A phenylalanine in a surface loop of the target, bacterial ribonuclease HII, lies against a cluster of hydrophobic side chains from the starting nanobody. Nearby, a target helix presents a second phenylalanine and acidic side chains.

Target sequence: MPRSSSKRIVEVQGSLFSRGEESALTAGVDEAGRGCFAGPVVAGAVIFTEGFDLVGLDDSKALSAEERERLSGDIREFALGWGVGLSWMGEIARLNILQASLMAMARALAALRMRMGARSKDPALVLVDGTQAIPAPYFRKLGMPVPEQHAIVDGDALVPCISAASILAKTFRDGLMDRMDARWPEYGFAKHKGYGTKEHREALRRYGPCPLHRLDFHGVLPEADHKKESGQGWLF

Starting nanobody: QLQLVESGGGLVQAGGSLRLSCTASGSTDLMGWFRQGPGKEREFVAVIKWSSGRTYYVDSVKGRFTISRDNAKNTLYLQMNSLKSEDTAVYYCAATTEDQGYFLYWGKGTRVTVSS

The two are predicted to dock like this:
């Protein structure tokens, strides 16, 4: 059976922290938009101080958009540090979505580091949502030391700093897709945030892809029969 | 070194009210309240961002407790209303600074006992 229990998480946190003074820092990391037809994948990174975690972060998927926005503001105000990182459609195509997501996570940690400034310590531990740790070369490319990492399955539900990272990633990406809706209103990005909904697929059949579209993703380019019926094919 | 001095604890009947105070000797970034009940670990209660006044509360105290500040006196308050027996604890004032983002600075605590 997989060992993603809360006991394992507590043991890792307890072994890496000191108490009563400056504590070893733990960052949580998660991404949003990995499965979308359009737009970048976005990652968040969050550090909370020892003994202080924001309550109510335990399932970002269950939150309303309004609740997520409120909590996003709380995280930015009360977290010890936070950052956001992106990987755009060209990099997604060049690497693949898994590696682009991990690169976005590394960039979120770099942004967190810059926000905390020279007076800060690097995190001693990074907790990554999912099954994969961030490759060491991505940290080195960004000029950062390689931290100890643990991948936590369902970490956004189990670990407060991962839950907070998820909220930042989701709210940032949703805001970006709202702005992109103004530029390409044909696709409904403000409603579906780039996900492959029925409405999004219908817009793709009617208008073809725009520059935000992930052309390699299944369902983004029209089928052969649809293209024959429409005549001219897709954008290049 | 930042020092925090709490006051205002005491014995109160369930349903009653108390106001805790905490005076800081210097500038803070976050100030807040933690509590430790008998046989329990210390837990977060409420926090305020000193510069903006933005507040955050643990769910169990929302609507009953109000955290506030007086900038001129460098003093943090916790107004505790509709007290329950489970609110019985030693309440600690804690703070961060701009230079130190951790809750490194703690008061000695003030005891609150809620009798049924």
């Amino acid at each position: 059976m997989p060992r993603s229990s809360s006991k394992r998480i507590v043991e890792v946190q307890g072994s890496l922290f000191s108490r009563g003074e400056e504590s070893a820092l733990t960052a949580g990391v998660d991404e949003a938009g990995r499965g979308c037809f359009a737009g970048p994948v976005v990652a968040g990174a969050v550090i909370f101080t020892e003994g202080f975690d924001l309550v109510g972060l335990d399932d970002s998927k269950a939150l309303s958009a309004e609740e997520r926005e409120r909590l996003s503001g709380d995280i930015r105000e009360f977290a010890l540090g936070w950052g956001v990182g992106l990987s755009w459609m060209g990099e997604i195509a060049r690497l693949n979505i898994l590696q682009a997501s991990l690169m976005a996570m590394a960039r979120a940690l770099a942004a967190l580091r810059m926000r905390m400034g020279a007076r800060s310590k690097d995190p001693a531990l990074v907790l990554v949502d999912g099954t994969q740790a961030i490759p060491a070369p991505y940290f080195r490319k960004l000029g950062m030391p390689v931290p100890e990492q643990h991948a936590i399955v369902d970490g956004d539900a189990l670990v407060p700093c991962i839950s907070a990272a998820s909220i930042l990633a989701k709210t940032f990406r949703d805001g970006l897709m709202d702005r992109m809706d103004a530029r390409w209103p044909e696709y409904g990005f403000a409603k579906h945030k780039g996900y492959g909904t029925k409405e999004h697929r219908e817009a793709l059949r009617r208008y073809g892809p725009c520059p935000l579209h992930r052309l390699d993703f299944h369902g983004v380019l029209p089928e052969a029969d649809h293209k024959k019926e429409s005549g001219q094919g897709w954008l290049f | 070194q930042l020092q925090l001095v709490e006051s205002g604890g005491g014995l109160v009947q369930a349903g009653g009210s108390l106001r805790l105070s905490c005076t800081a000797s210097g500038s803070t970034d976050l100030m807040g309240w933690f509590r430790q009940g008998p046989g329990k670990e210390r837990e977060f209660v409420a926090v305020i961002k000193w510069s903006s006044g933005r507040t955050y509360y643990v769910d169990s105290v929302k609507g009953r407790f109000t955290i506030s500040r007086d900038n001129a006196k460098n003093t943090l308050y916790l107004q505790m209303n509709s007290l329950k027996s489970e609110d019985t604890a030693v309440y600690y004032c804690a703070a961060t600074t701009e230079d130190q983002g951790y809750f490194l600075y703690w008061g000695k605590g003030t005891r609150v006992t809620v009798s049924s």

With each chain numbered sequentially, not by an antibody scheme, the target's loop residue is F52, and its helix carries D74, E77 and F78. All structures and outcomes here come from computation, not measurement. Each variant is built on the best design so far and compared with it; only improvements are carried forward.

## Variant 1: K49N

The replacement K49N is predicted to reduce affinity. Binder K49 lies against target E77 and F78, where a long, positively charged chain suits an acid beside a ring. The asparagine variant cannot be placed reliably, so its contacts are unknown.

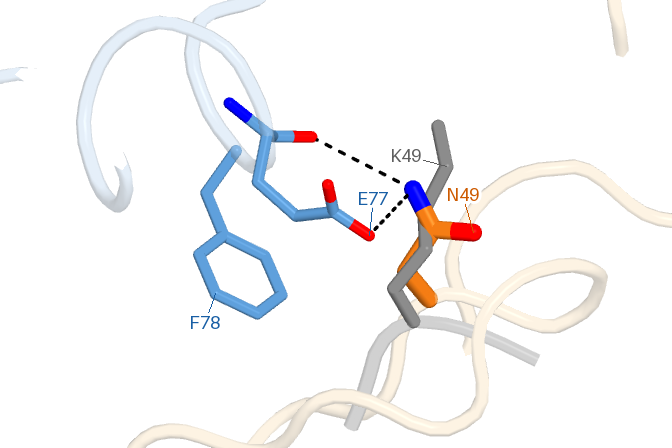
K49N beside target E77 and F78, with the old side chain gray, the new one orange and target residues blue. Only one of the repeated predictions is pictured each time, with dashes for its possible hydrogen bonds; the text follows the consensus of the predictions, so the two can differ.

## Variant 2: G101L

With G101L, the nanobody is expected to bind about as well as before. Glycine only grazes target T49 and L80, whereas leucine rests on L80. The added contact brings no evident benefit, and glycine stays.

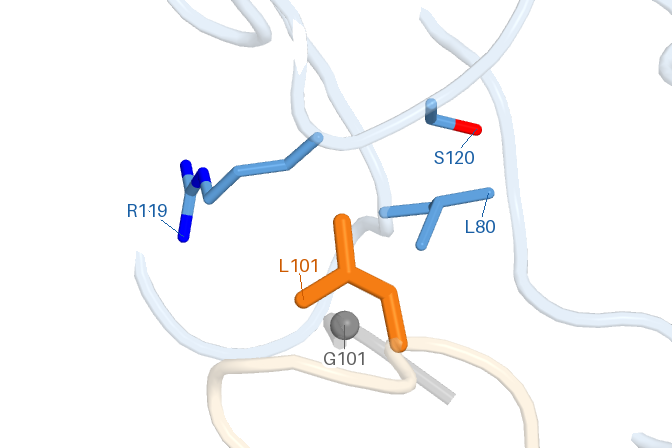
G101L near target L80, R119 and S120.

## Variant 3: V47L

The computed verdict on V47L is that it destabilizes binding. Binder V47 touches both target F52 and F78. Leucine yields no dependable model; since it is also hydrophobic, size or shape probably matters here.

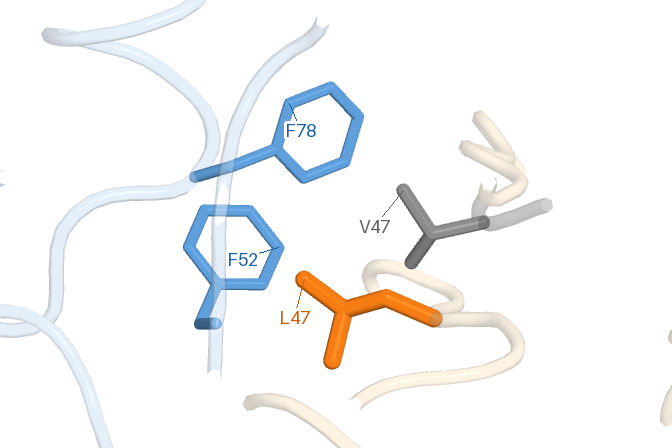
V47L beside target F52 and F78.

## Variant 4: F103L

Prediction classes F103L as affinity-reducing. The binder's ring meets target F52, and leucine may be a poor substitute in this aromatic pair, although the variant's placement is uncertain.

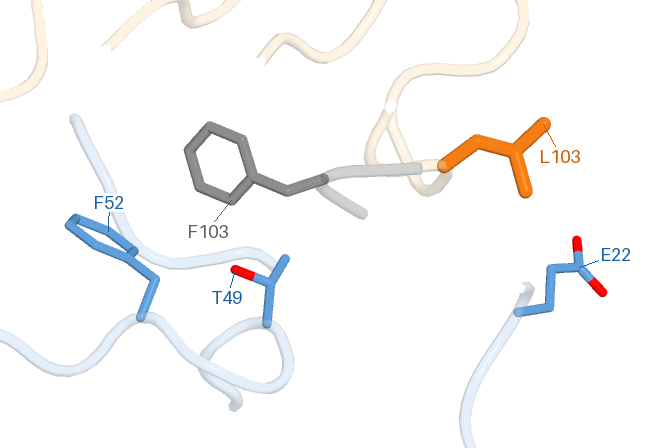
F103L laid onto the earlier pose, with target E22, T49 and F52.

## Variant 5: R54D and F103I

Together, R54D and F103I are expected to make a poorer binder. Binder R54 runs along the target helix, forming a salt bridge with D74 and a hydrogen bond to the R70 backbone. Aspartate would face like charges, while isoleucine removes a ring from beside target F52. No trustworthy pose emerges, and the two effects cannot be separated.

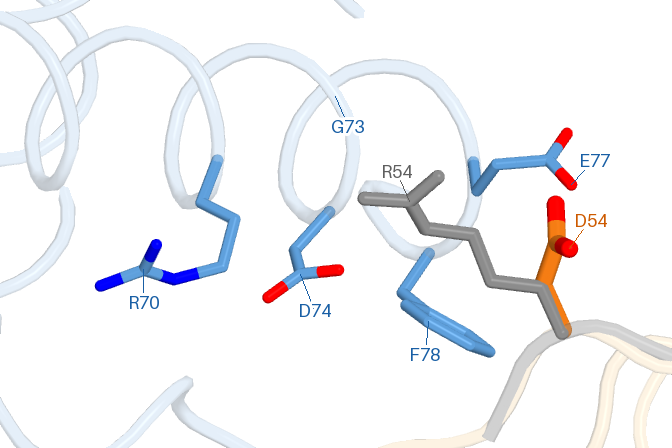
R54D laid onto the earlier pose, with target R70, G73, D74, E77 and F78.

## Variant 6: K49E

K49E is modelled as destabilizing for binding. It puts an acid where lysine lay against target E77 and F78, and leaves the pose unresolved. Repulsion may contribute, but neutral asparagine also fares poorly, suggesting that losing lysine's contacts matters in this design.

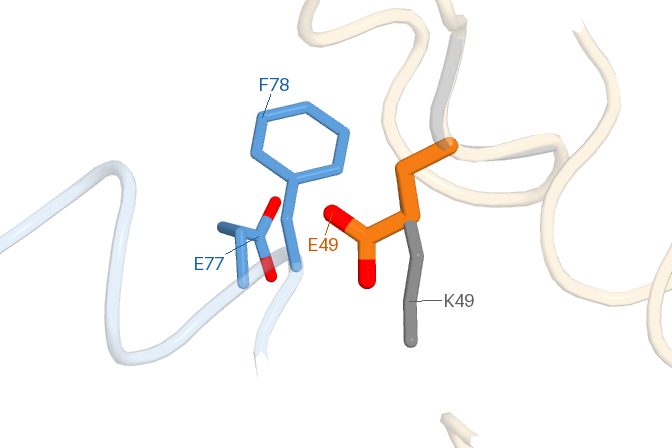
K49E laid onto the earlier pose, with target E77 and F78.

## Variant 7: Y102N

Y102N is predicted to enhance affinity greatly. Tyrosine lies against target E22, L25 and L80; asparagine instead meets target T49 and hydrogen-bonds to the E50 backbone. The small amide seems to suit the loop leading to target F52. This becomes the best design so far.

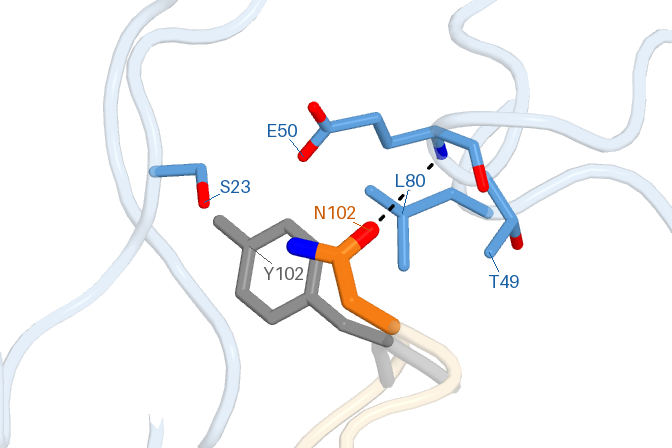
Y102N with target S23, T49, E50 and L80, the old binder laid onto the new pose.

## Variant 8: D99Y and F103Y

With D99Y and F103Y, much poorer binding is expected. Binder position 99, previously just brushing target R119, gains a backbone hydrogen bond to it. Position 103 leaves target T49 and F52 for E21, E22 and K121. The nanobody moves, and its R54 loses contacts along the helix. These losses may explain the result, but neither replacement is isolated.

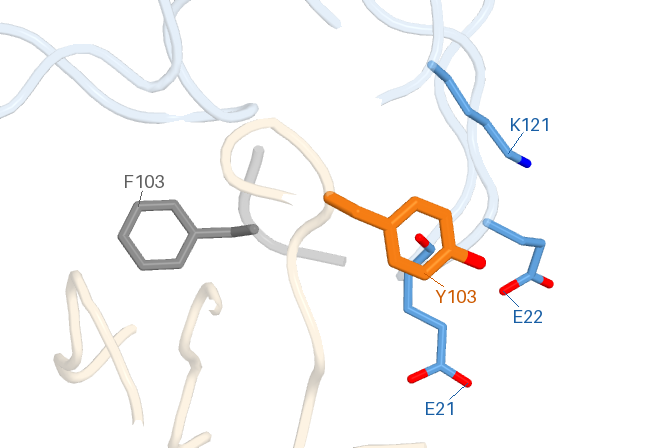
F103Y with target E21, E22 and K121, the old binder laid onto the new pose.

## Variant 9: G101L

G101L, now beside binder N102, is computed to be strongly destabilizing for binding. Leucine again reaches target L80, but this time it replaces a glycine whose backbone hydrogen-bonds to target T49. Losing that bond may explain why a formerly neutral replacement is now costly.

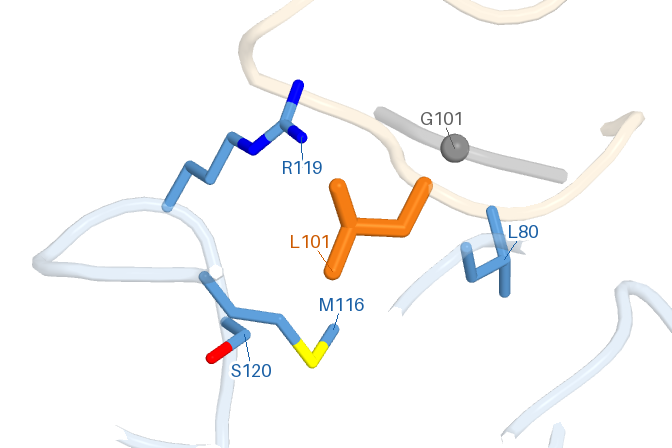
G101L near target L80, M116, R119 and S120.

## Variant 10: K49N

Added to Y102N, K49N is predicted to lower affinity. Asparagine hydrogen-bonds to target E77 but gives up lysine's contact with F78, and the binder shifts. The new bond apparently does not compensate.

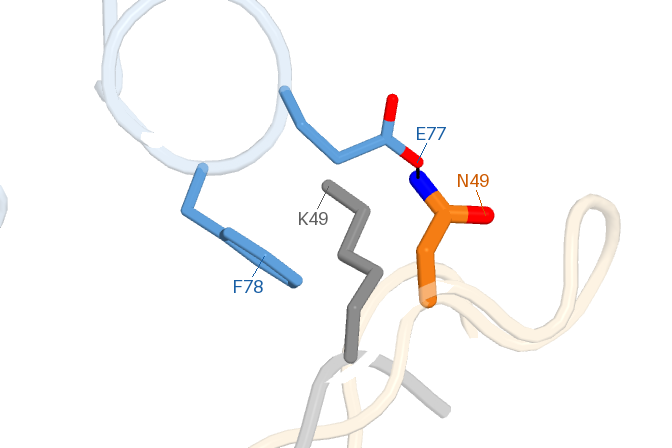
K49N beside target E77 and F78.

## Variant 11: T96V

T96V is expected to give a far poorer binder. Binder T96 has no persistent target contact, and the valine variant has no reliable pose, so the contacts do not explain the loss.

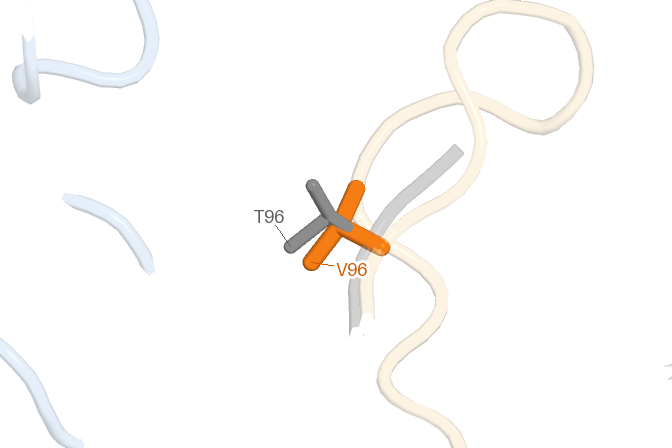
T96V laid onto the earlier pose, with no target residue close enough to draw.

## Variant 12: N102L

The computed effect of N102L is to destabilize binding. The binder repositions, exchanging asparagine's contacts with target T49 and E50 for leucine's contact with L80. Tyrosine also reaches L80, so this position appears better served by a small polar group than by hydrophobic packing.

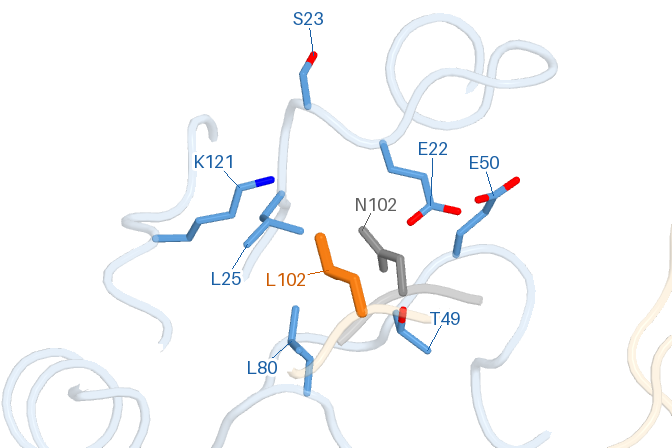
N102L among target residues including T49, E50 and L80.

## Variant 13: D29F

Prediction classes D29F as affinity-enhancing. Aspartate has no lasting partner, whereas phenylalanine settles against target A79 and L80, plausibly burying more nonpolar surface. As the pose adjusts, binder L30 gains target T49 and F52, and binder F34 gains G51, although binder R54 and F103 lose some contacts. D29F is carried forward with Y102N.

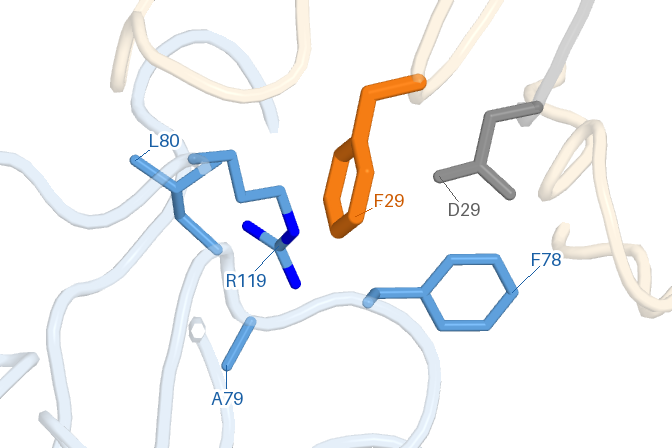
D29F near target F78, A79, L80 and R119.

## Variant 14: K49N and D99Y

K49N and D99Y together are expected to make a better binder. Asparagine keeps the hydrogen bond that lysine now makes to the target E77 backbone and adds one to its side chain, while losing F78. Tyrosine replaces a scarcely engaged aspartate, lying against target R119 and S120 and hydrogen-bonding to R119. Neither replacement is tested alone on this design, so credit cannot be assigned. Both are kept.

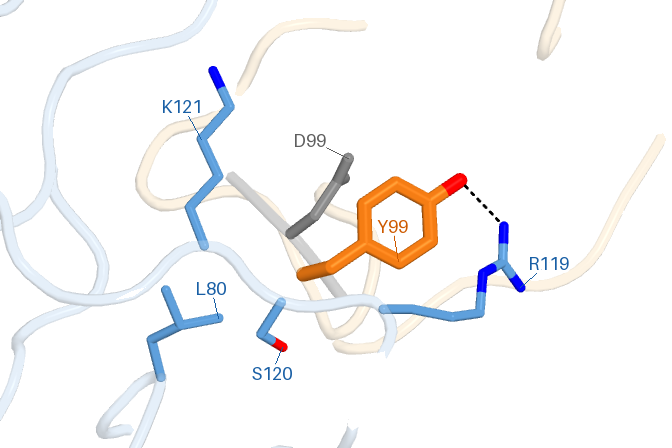
D99Y near target L80, R119, S120 and K121.

## Variant 15: G101L and F103Y

The pair G101L and F103Y is modelled as destabilizing for binding. Binder position 101 trades its backbone bond with target E50 for one with R119 and touches L80. Position 103 leaves target F52 for G20 and E22. In the altered pose both have left the E50–F52 stretch, which may outweigh the new contacts.

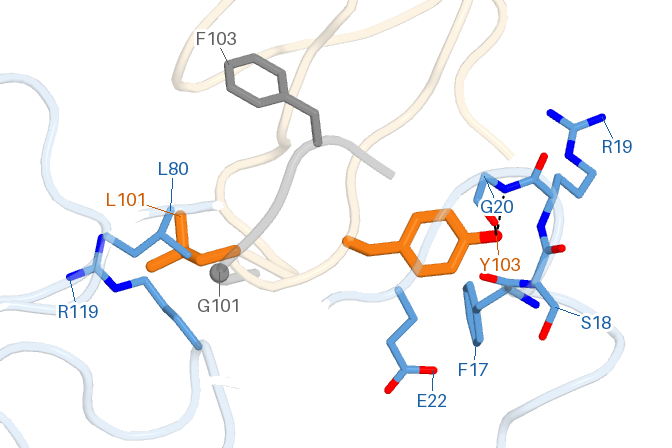
F103Y and G101L with target residues including G20, E22, L80 and R119, the old binder laid onto the new pose.

## Variant 16: T96V

On the current design, T96V is predicted to reduce affinity sharply. Threonine hardly reaches target T49, while valine contacts both T49 and F52. The binder moves, however: its L30 loses target T49, and its Y99 loses the R119 hydrogen bond and S120 contact. Given both valine results, threonine's hydroxyl may support the binder's own loop conformation.

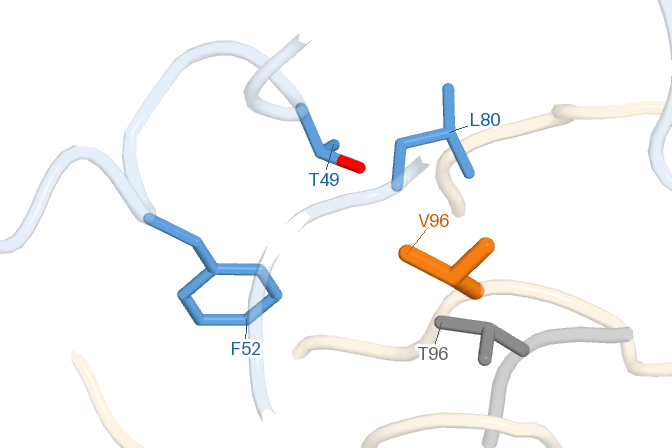
T96V near target T49, F52 and L80.

## Variant 17: G101L

G101L alone is expected to make this design a much poorer binder. Glycine shares a backbone hydrogen bond with target E50, and the leucine variant cannot be positioned with confidence. A side chain may obstruct that close approach or restrict the necessary backbone shape.

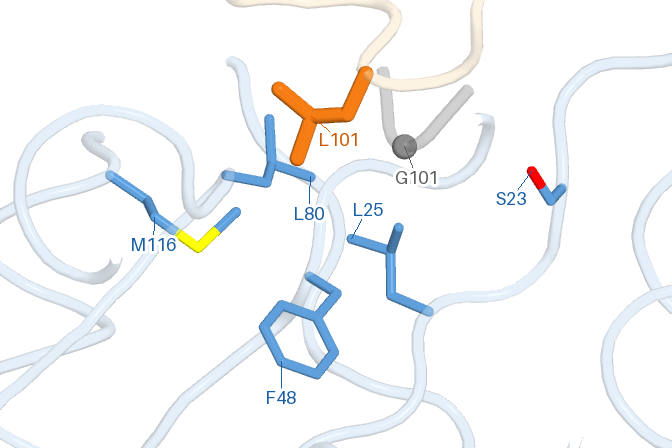
G101L laid onto the earlier pose, with target S23, L25, F48, L80 and M116.

## What the target asks of a binder

The best design overall is variant 14, carrying D29F, K49N, D99Y and Y102N. It is predicted to bind far better than the start, with moderate confidence in its modelled interface.

Final sequence: QLQLVESGGGLVQAGGSLRLSCTASGSTFLMGWFRQGPGKEREFVAVINWSSGRTYYVDSVKGRFTISRDNAKNTLYLQMNSLKSEDTAVYYCAATTEYQGNFLYWGKGTRVTVSS

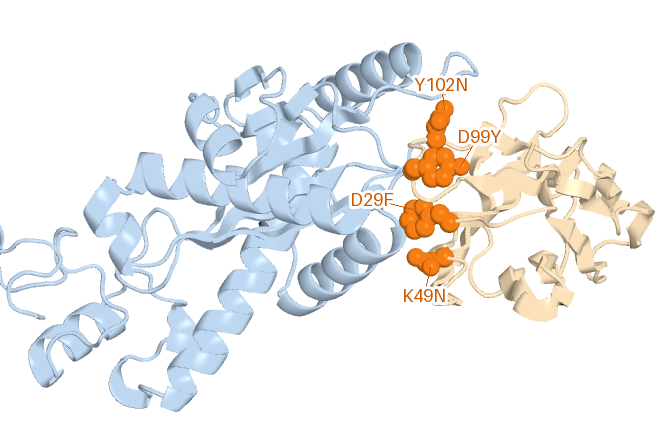
The final complex, with the target pale blue, the binder pale orange and side chains differing from the start as orange spheres.

The predictions favor a hydrophobic core around target F52 and F78, supplied by binder L30, F44, V47, Y56 and F103, and extended by F29 onto target A79 and L80. Along the acidic helix, the preferred design pairs binder R54 with target D74, and binder S52 and N49 with target E77. Asparagine at binder position 49 is favored only in the company of F29 and Y99, the latter reaching target R119; earlier designs prefer lysine.

In the binder's long loop, the predictions favor a small amide at 102, although its partner changes from the target's E50 backbone to that of E21, together with glycine at 101 and threonine at 96. They disfavor leucine at binder positions 47, 102 and 103, glutamate at 49, valine at 96 and, once N102 is present, leucine at 101. Aspartate at 54 and tyrosine or isoleucine at 103 also warrant caution, though they appear only in paired replacements.